Interviewer: The target is a glutaredoxin domain-containing protein from Sordariomycetes: MAEISQKVQQIIDDNAVVVFSKSYCPYCRQTKKTLDDLNTVYELLELDQIRMFSSSSSEQVLTAAADGSDIQDALEVISGQRTVPNVYIKQKHIGGNSDVQSLKSAGKLQNLLKEAGAVKAAKL

The starting nanobody, numbered sequentially along its chain, is: QVQLQESGGGLVQAGGSLRLSCVASGRIDDHIPMVWFRQAPGKERKFVAAIFGDETDYAESVKGRFTISRDNAKNTVHLQMNSLKPEDTAVYYCHSLDDEEFLEYWGKGTQVTVSS

Designer: Every structure and effect on binding here is computed by a model, not measured in a laboratory.

Interviewer: Is I32L with L103S an upgrade over the starting nanobody?

Designer: No, it's a predicted downgrade, so the start remains the working design. Before and after, position 32 in CDR1 only grazes target Y27, and 103 in CDR3 grazes target T83. The backbone hydrogen bond to Y27 shifts from binder H31 to L97, but that doesn't clearly explain the loss.

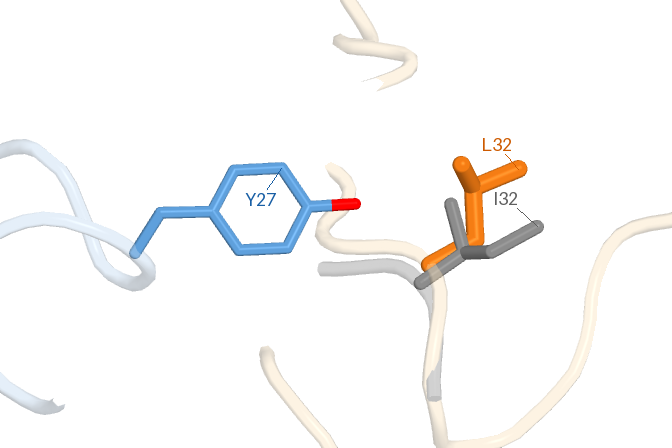
I32L beside target Y27, with the old side chain gray, the new one orange and the target blue. Here and below, any dashes link polar atoms that lie close in one sampled model; only those that persist from model to model count as bonds in the text.

Interviewer: Imagine the working design with only I32F, D57K and F102G changed. How would its affinity compare?

Designer: Its predicted affinity is far lower, and the model cannot place it reliably. D57K, in CDR2, puts a positive charge where aspartate pairs with target R29, while F102G removes the CDR3 ring lying against target Q81 and T83. Either could contribute.

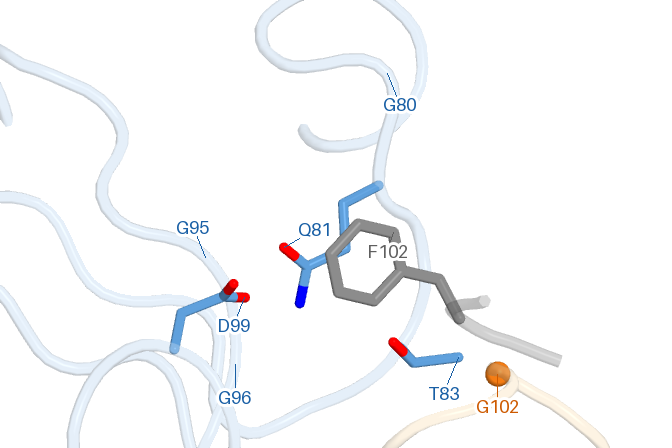
F102G near target Q81 and T83.

Interviewer: How would you characterise H31Y with F102E?

Designer: Very unfavourable: predicted binding suffers badly. Binder H31 bonds to target Y27 through its backbone, which tyrosine could also do in principle, whereas glutamate replaces F102's packing surface with a negative charge. With no dependable structure, the cause stays open.

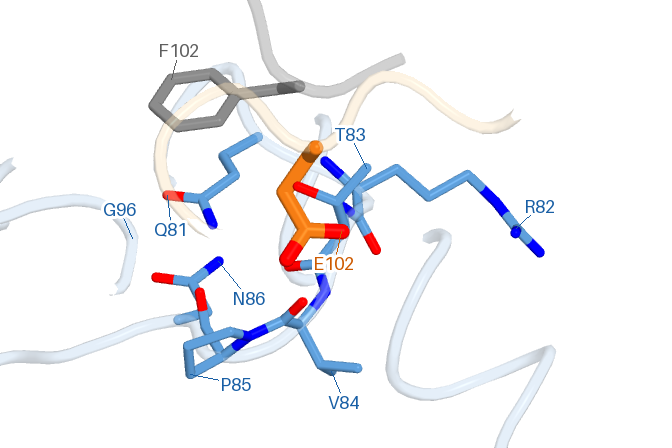
F102E overlaid on the earlier pose, near target Q81, R82 and T83.

Interviewer: What's your best estimate for D99E with L103Y?

Designer: They greatly weaken binding, by this estimate, and leave the docking uncertain. Binder D99, in CDR3, nestles against target Y27, G96 and N97 and hydrogen-bonds to the backbone of N97 and S98. Glutamate keeps the charge but may be too long for that fit, though the bulkier 103 could also matter.

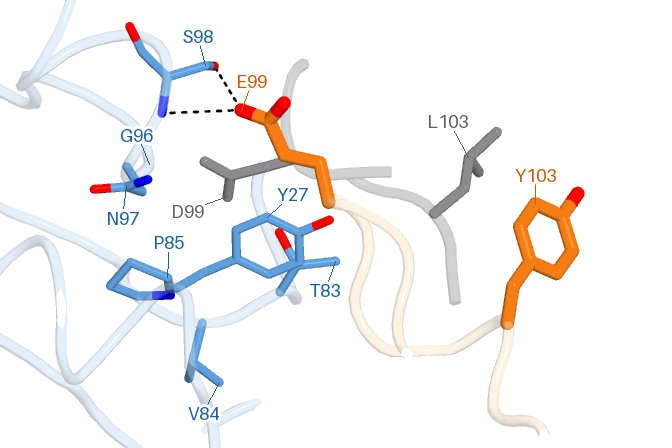
D99E and L103Y with target Y27, T83, N97 and S98.

Interviewer: Do D57L and L97W hurt binding?

Designer: No, predicted binding is essentially unchanged, and they aren't kept. Leucine 57 trades the salt bridge with target R29 for contact with target Y24. Tryptophan 97, in CDR3, keeps target Y27 and T83, adds C25 and P26, and bonds to V84's backbone. Binder E104 gains target R82 and T83, while binder V35 loses P26. Gains and losses may cancel.

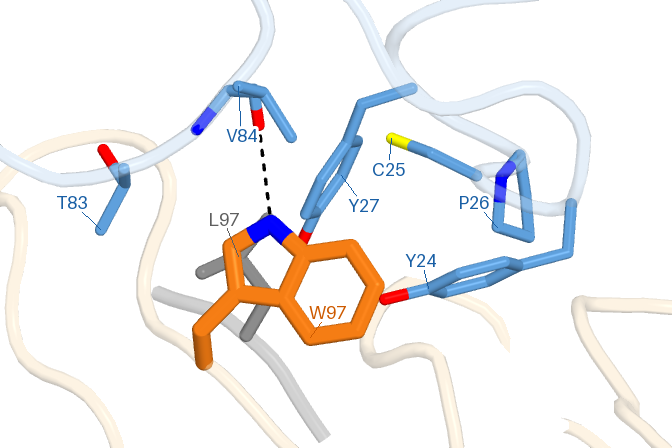
L97W among target C25, P26, Y27, T83 and V84.

Interviewer: Could P33Q, D99M and F102L weaken the interaction?

Designer: Yes, the prediction is much weaker, with no trustworthy arrangement. Binder P33, in CDR1, rests on target P26 and Y27, where glutamine may be too large. Methionine cannot reproduce D99's side-chain hydrogen bonds, and F102's packing is disturbed too, so blame can't be apportioned.

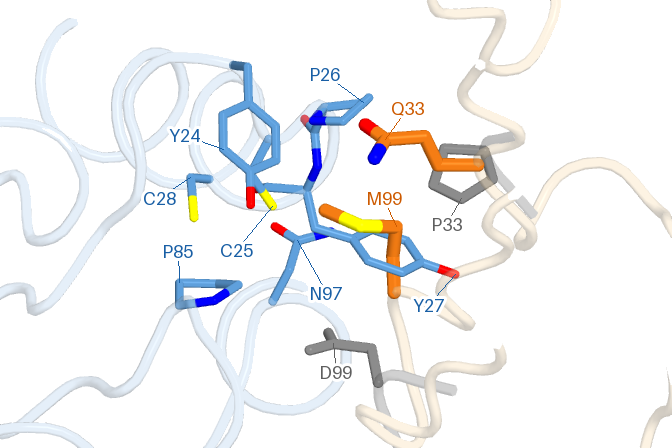
D99M and P33Q overlaid on the earlier pose, near target P26, Y27 and N97.

Interviewer: Is D99K with F102Q an upgrade?

Designer: No, it's a large predicted downgrade, and the new contacts are unresolved. Backbone NH groups suit an acceptor like aspartate, so lysine is plausibly a poor partner for target N97 and S98. Glutamine's share at 102 is unknown.

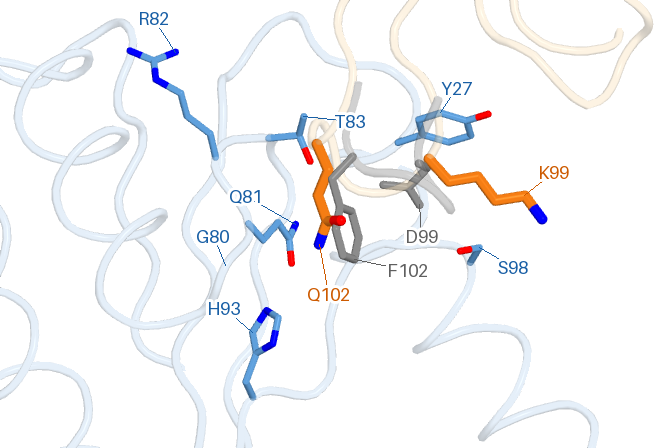
D99K and F102Q overlaid on the earlier pose, near target Y27, Q81 and S98.

Interviewer: Suppose only P33G and F102Y differ. How does affinity compare?

Designer: It's predicted to be lower. Glycine 33 loses proline's contact with target P26 and only brushes Y27. Tyrosine 102 keeps target Q81, exchanges T83 for H93 and hydrogen-bonds to the target's D99. Binder F52 also loses target Q30. The lost packing may outweigh the new bond.

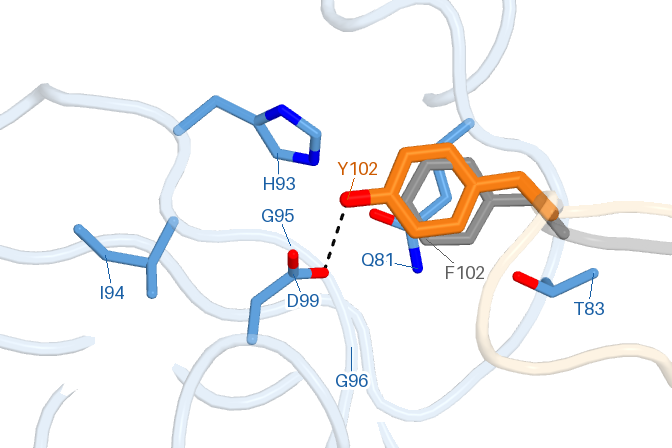
F102Y with target Q81, T83, H93 and D99.

Interviewer: Characterise the effect of F52I, D57F and F102S.

Designer: Strongly unfavourable in the model, which finds no convincing placement. The replacements remove the CDR2 ring covering target P26, Y27 and Q30, the charge paired with target R29, and the ring against target Q81 and T83. Their effects can't be separated.

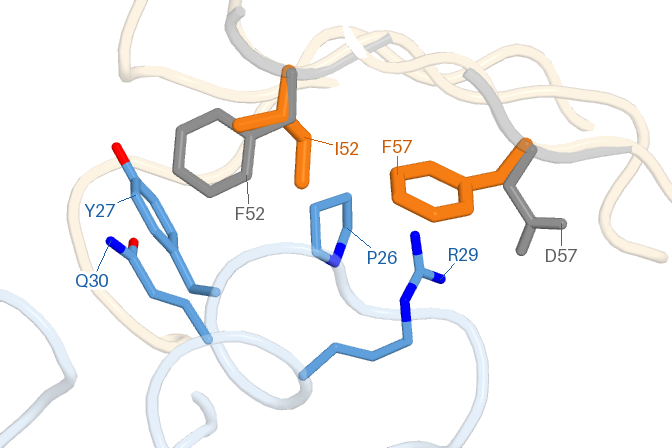
F52I and D57F overlaid on the earlier pose, near target P26, Y27, R29 and Q30.

Interviewer: Would you estimate that D57Y, D99V and F102V strengthen, weaken or preserve binding?

Designer: They weaken it sharply, by the computed estimate. The new geometry is uncertain, but tyrosine cannot form the salt bridge with target R29, valine 99 offers the target backbone no side-chain acceptor, and valine 102 has less reach than phenylalanine.

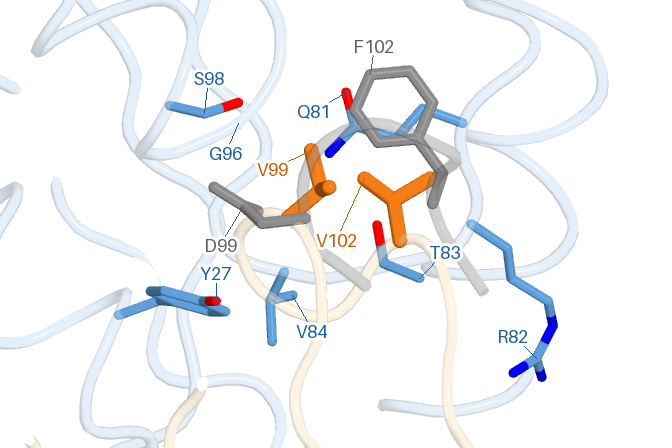
D99V and F102V overlaid on the earlier pose, near target Y27, Q81, T83 and S98.

Interviewer: Do H31F and F52Y hurt binding?

Designer: Yes, they hurt predicted binding severely, leaving no reliable complex. Tyrosine adds just a hydroxyl, which might fit poorly against target P26, Y27 and Q30. Alternatively, phenylalanine 31 might disturb the loop whose backbone bonds to Y27.

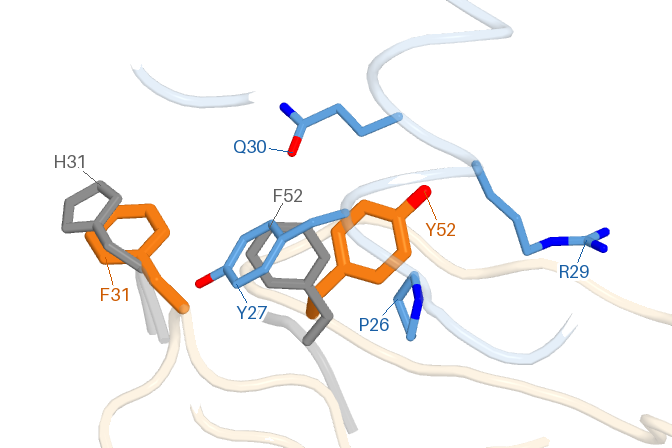
F52Y and H31F with target P26, Y27 and Q30.

Interviewer: Could F52W with F102L weaken the interaction?

Designer: Yes, it's expected to weaken greatly, and the binder's position is unclear. Tryptophan may crowd the spot F52 occupies on target P26 and Y27, while leucine may fit target Q81 and T83 less well. The working design is still the start.

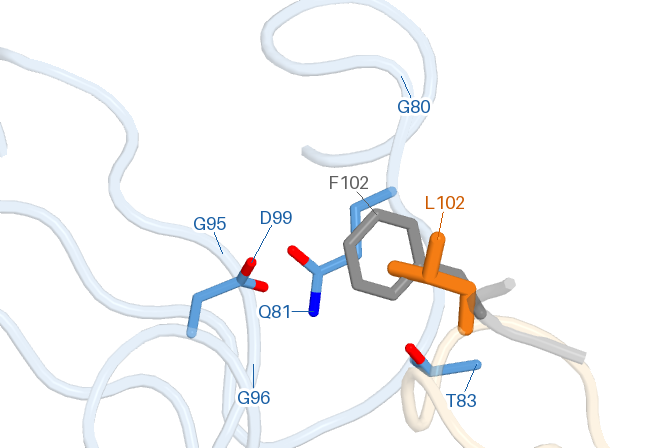
F102L overlaid on the earlier pose, near target Q81 and T83.

Interviewer: Is P33A with L97M an upgrade?

Designer: Yes, it's a predicted upgrade and becomes the working design. Alanine 33 still sits against target P26 and Y27 and adds a backbone hydrogen bond to Y27, plausibly because it has the NH that proline lacks. Flexible methionine 97 leaves target T83 for Y24 and C25, keeps Y27, and also bonds to it through the backbone. Binder E104 gains a salt bridge with target R82, although binder V35 loses P26 and F102 loses T83. Neither replacement can be credited alone.

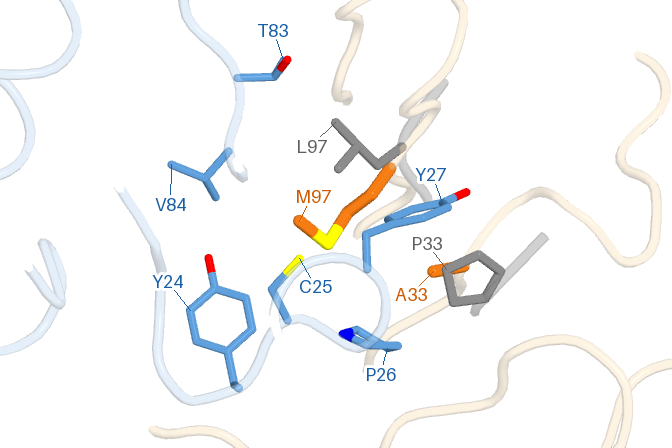
L97M and P33A with target Y24, C25, P26 and Y27.

Interviewer: Imagine adding H31D, E101R and F102K to that. How would affinity compare?

Designer: Predicted affinity is higher, and all three join the working design. Lysine 102 keeps the contact with target Q81 and adds a hydrogen bond to target S98 and a salt bridge with target D99. Its long chain and charged tip seem suited to that site. Aspartate 31 retains the backbone bond to target Y27, and 101 has no lasting contact before or after, though either may still contribute.

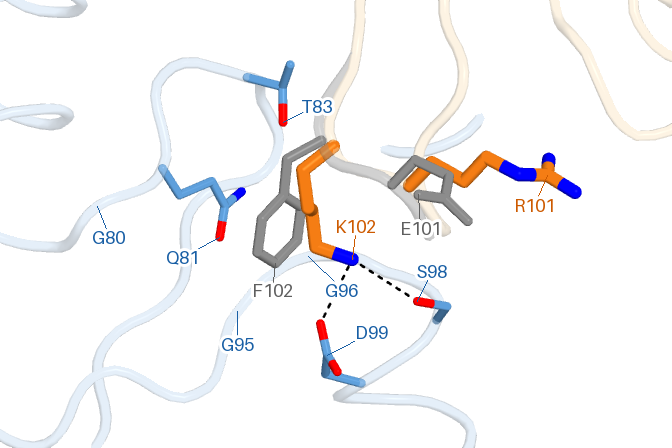
F102K and E101R with target Q81, S98 and D99.

Interviewer: How would you characterise F52P with D98S?

Designer: Very unfavourable for modelled binding, so both are dropped. Proline 52 keeps target P26 but loses Y27. Binder position 98 gives up its faint touch on Y27, and neighbouring D99 loses target G96. Thinner packing around Y27 is a plausible cause.

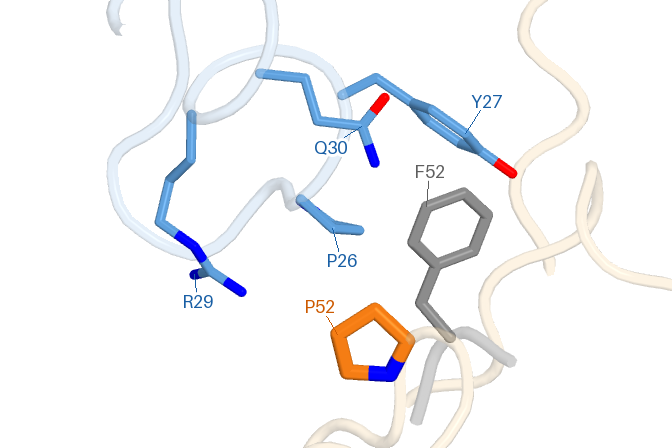
F52P near target P26 and Y27.

Interviewer: What's your best estimate for A33I with E104L?

Designer: They weaken binding, by this prediction, and aren't kept. Isoleucine 33 still contacts target P26 and Y27 but loses the backbone bond. Leucine 104 lies against target R82 and T83 without glutamate's salt bridge, and binder M97 loses target Y24. Binder V35 reaching Y24 and binder E44 pairing with target R51 apparently don't compensate.

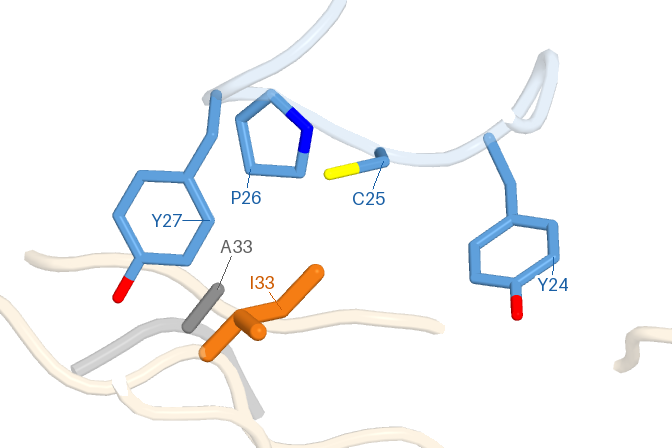
A33I with target Y24, P26 and Y27.

Interviewer: Which design is best overall?

Designer: The one carrying H31D, P33A, L97M, E101R and F102K. It is predicted to bind far better than the start, with a confidently modelled interface: QVQLQESGGGLVQAGGSLRLSCVASGRIDDDIAMVWFRQAPGKERKFVAAIFGDETDYAESVKGRFTISRDNAKNTVHLQMNSLKPEDTAVYYCHSMDDERKLEYWGKGTQVTVSS

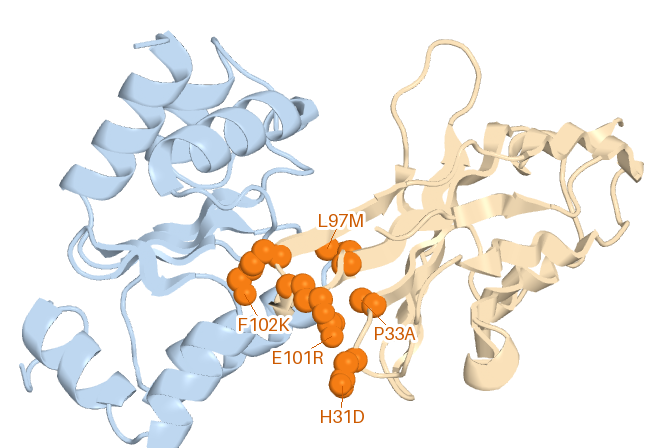
The final complex, with the target pale blue, the binder pale orange and side chains that differ from the start as orange spheres.

Interviewer: What does this target want from a binder?

Designer: The predictions favour close packing along target Y24 to Y27: a small alanine at binder 33, phenylalanine at 52 and methionine at 97, with framework F37 and F47 against Y24. The binder backbone at 31, 33 and 97 hydrogen-bonds to Y27. Around that patch, they favour a short aspartate at binder 99 for target N97 and S98, plus complementary charges: binder D57 for target R29, E104 for target R82, and K102 for target D99.

They disfavour designs that replace binder F52 or D99, put phenylalanine or tyrosine at 31, use glycine or bulkier residues at 33, or remove the charge at 104. At 102, lysine is the only replacement found in an improved design. Because the replacements always come in groups, each of these preferences remains an inference.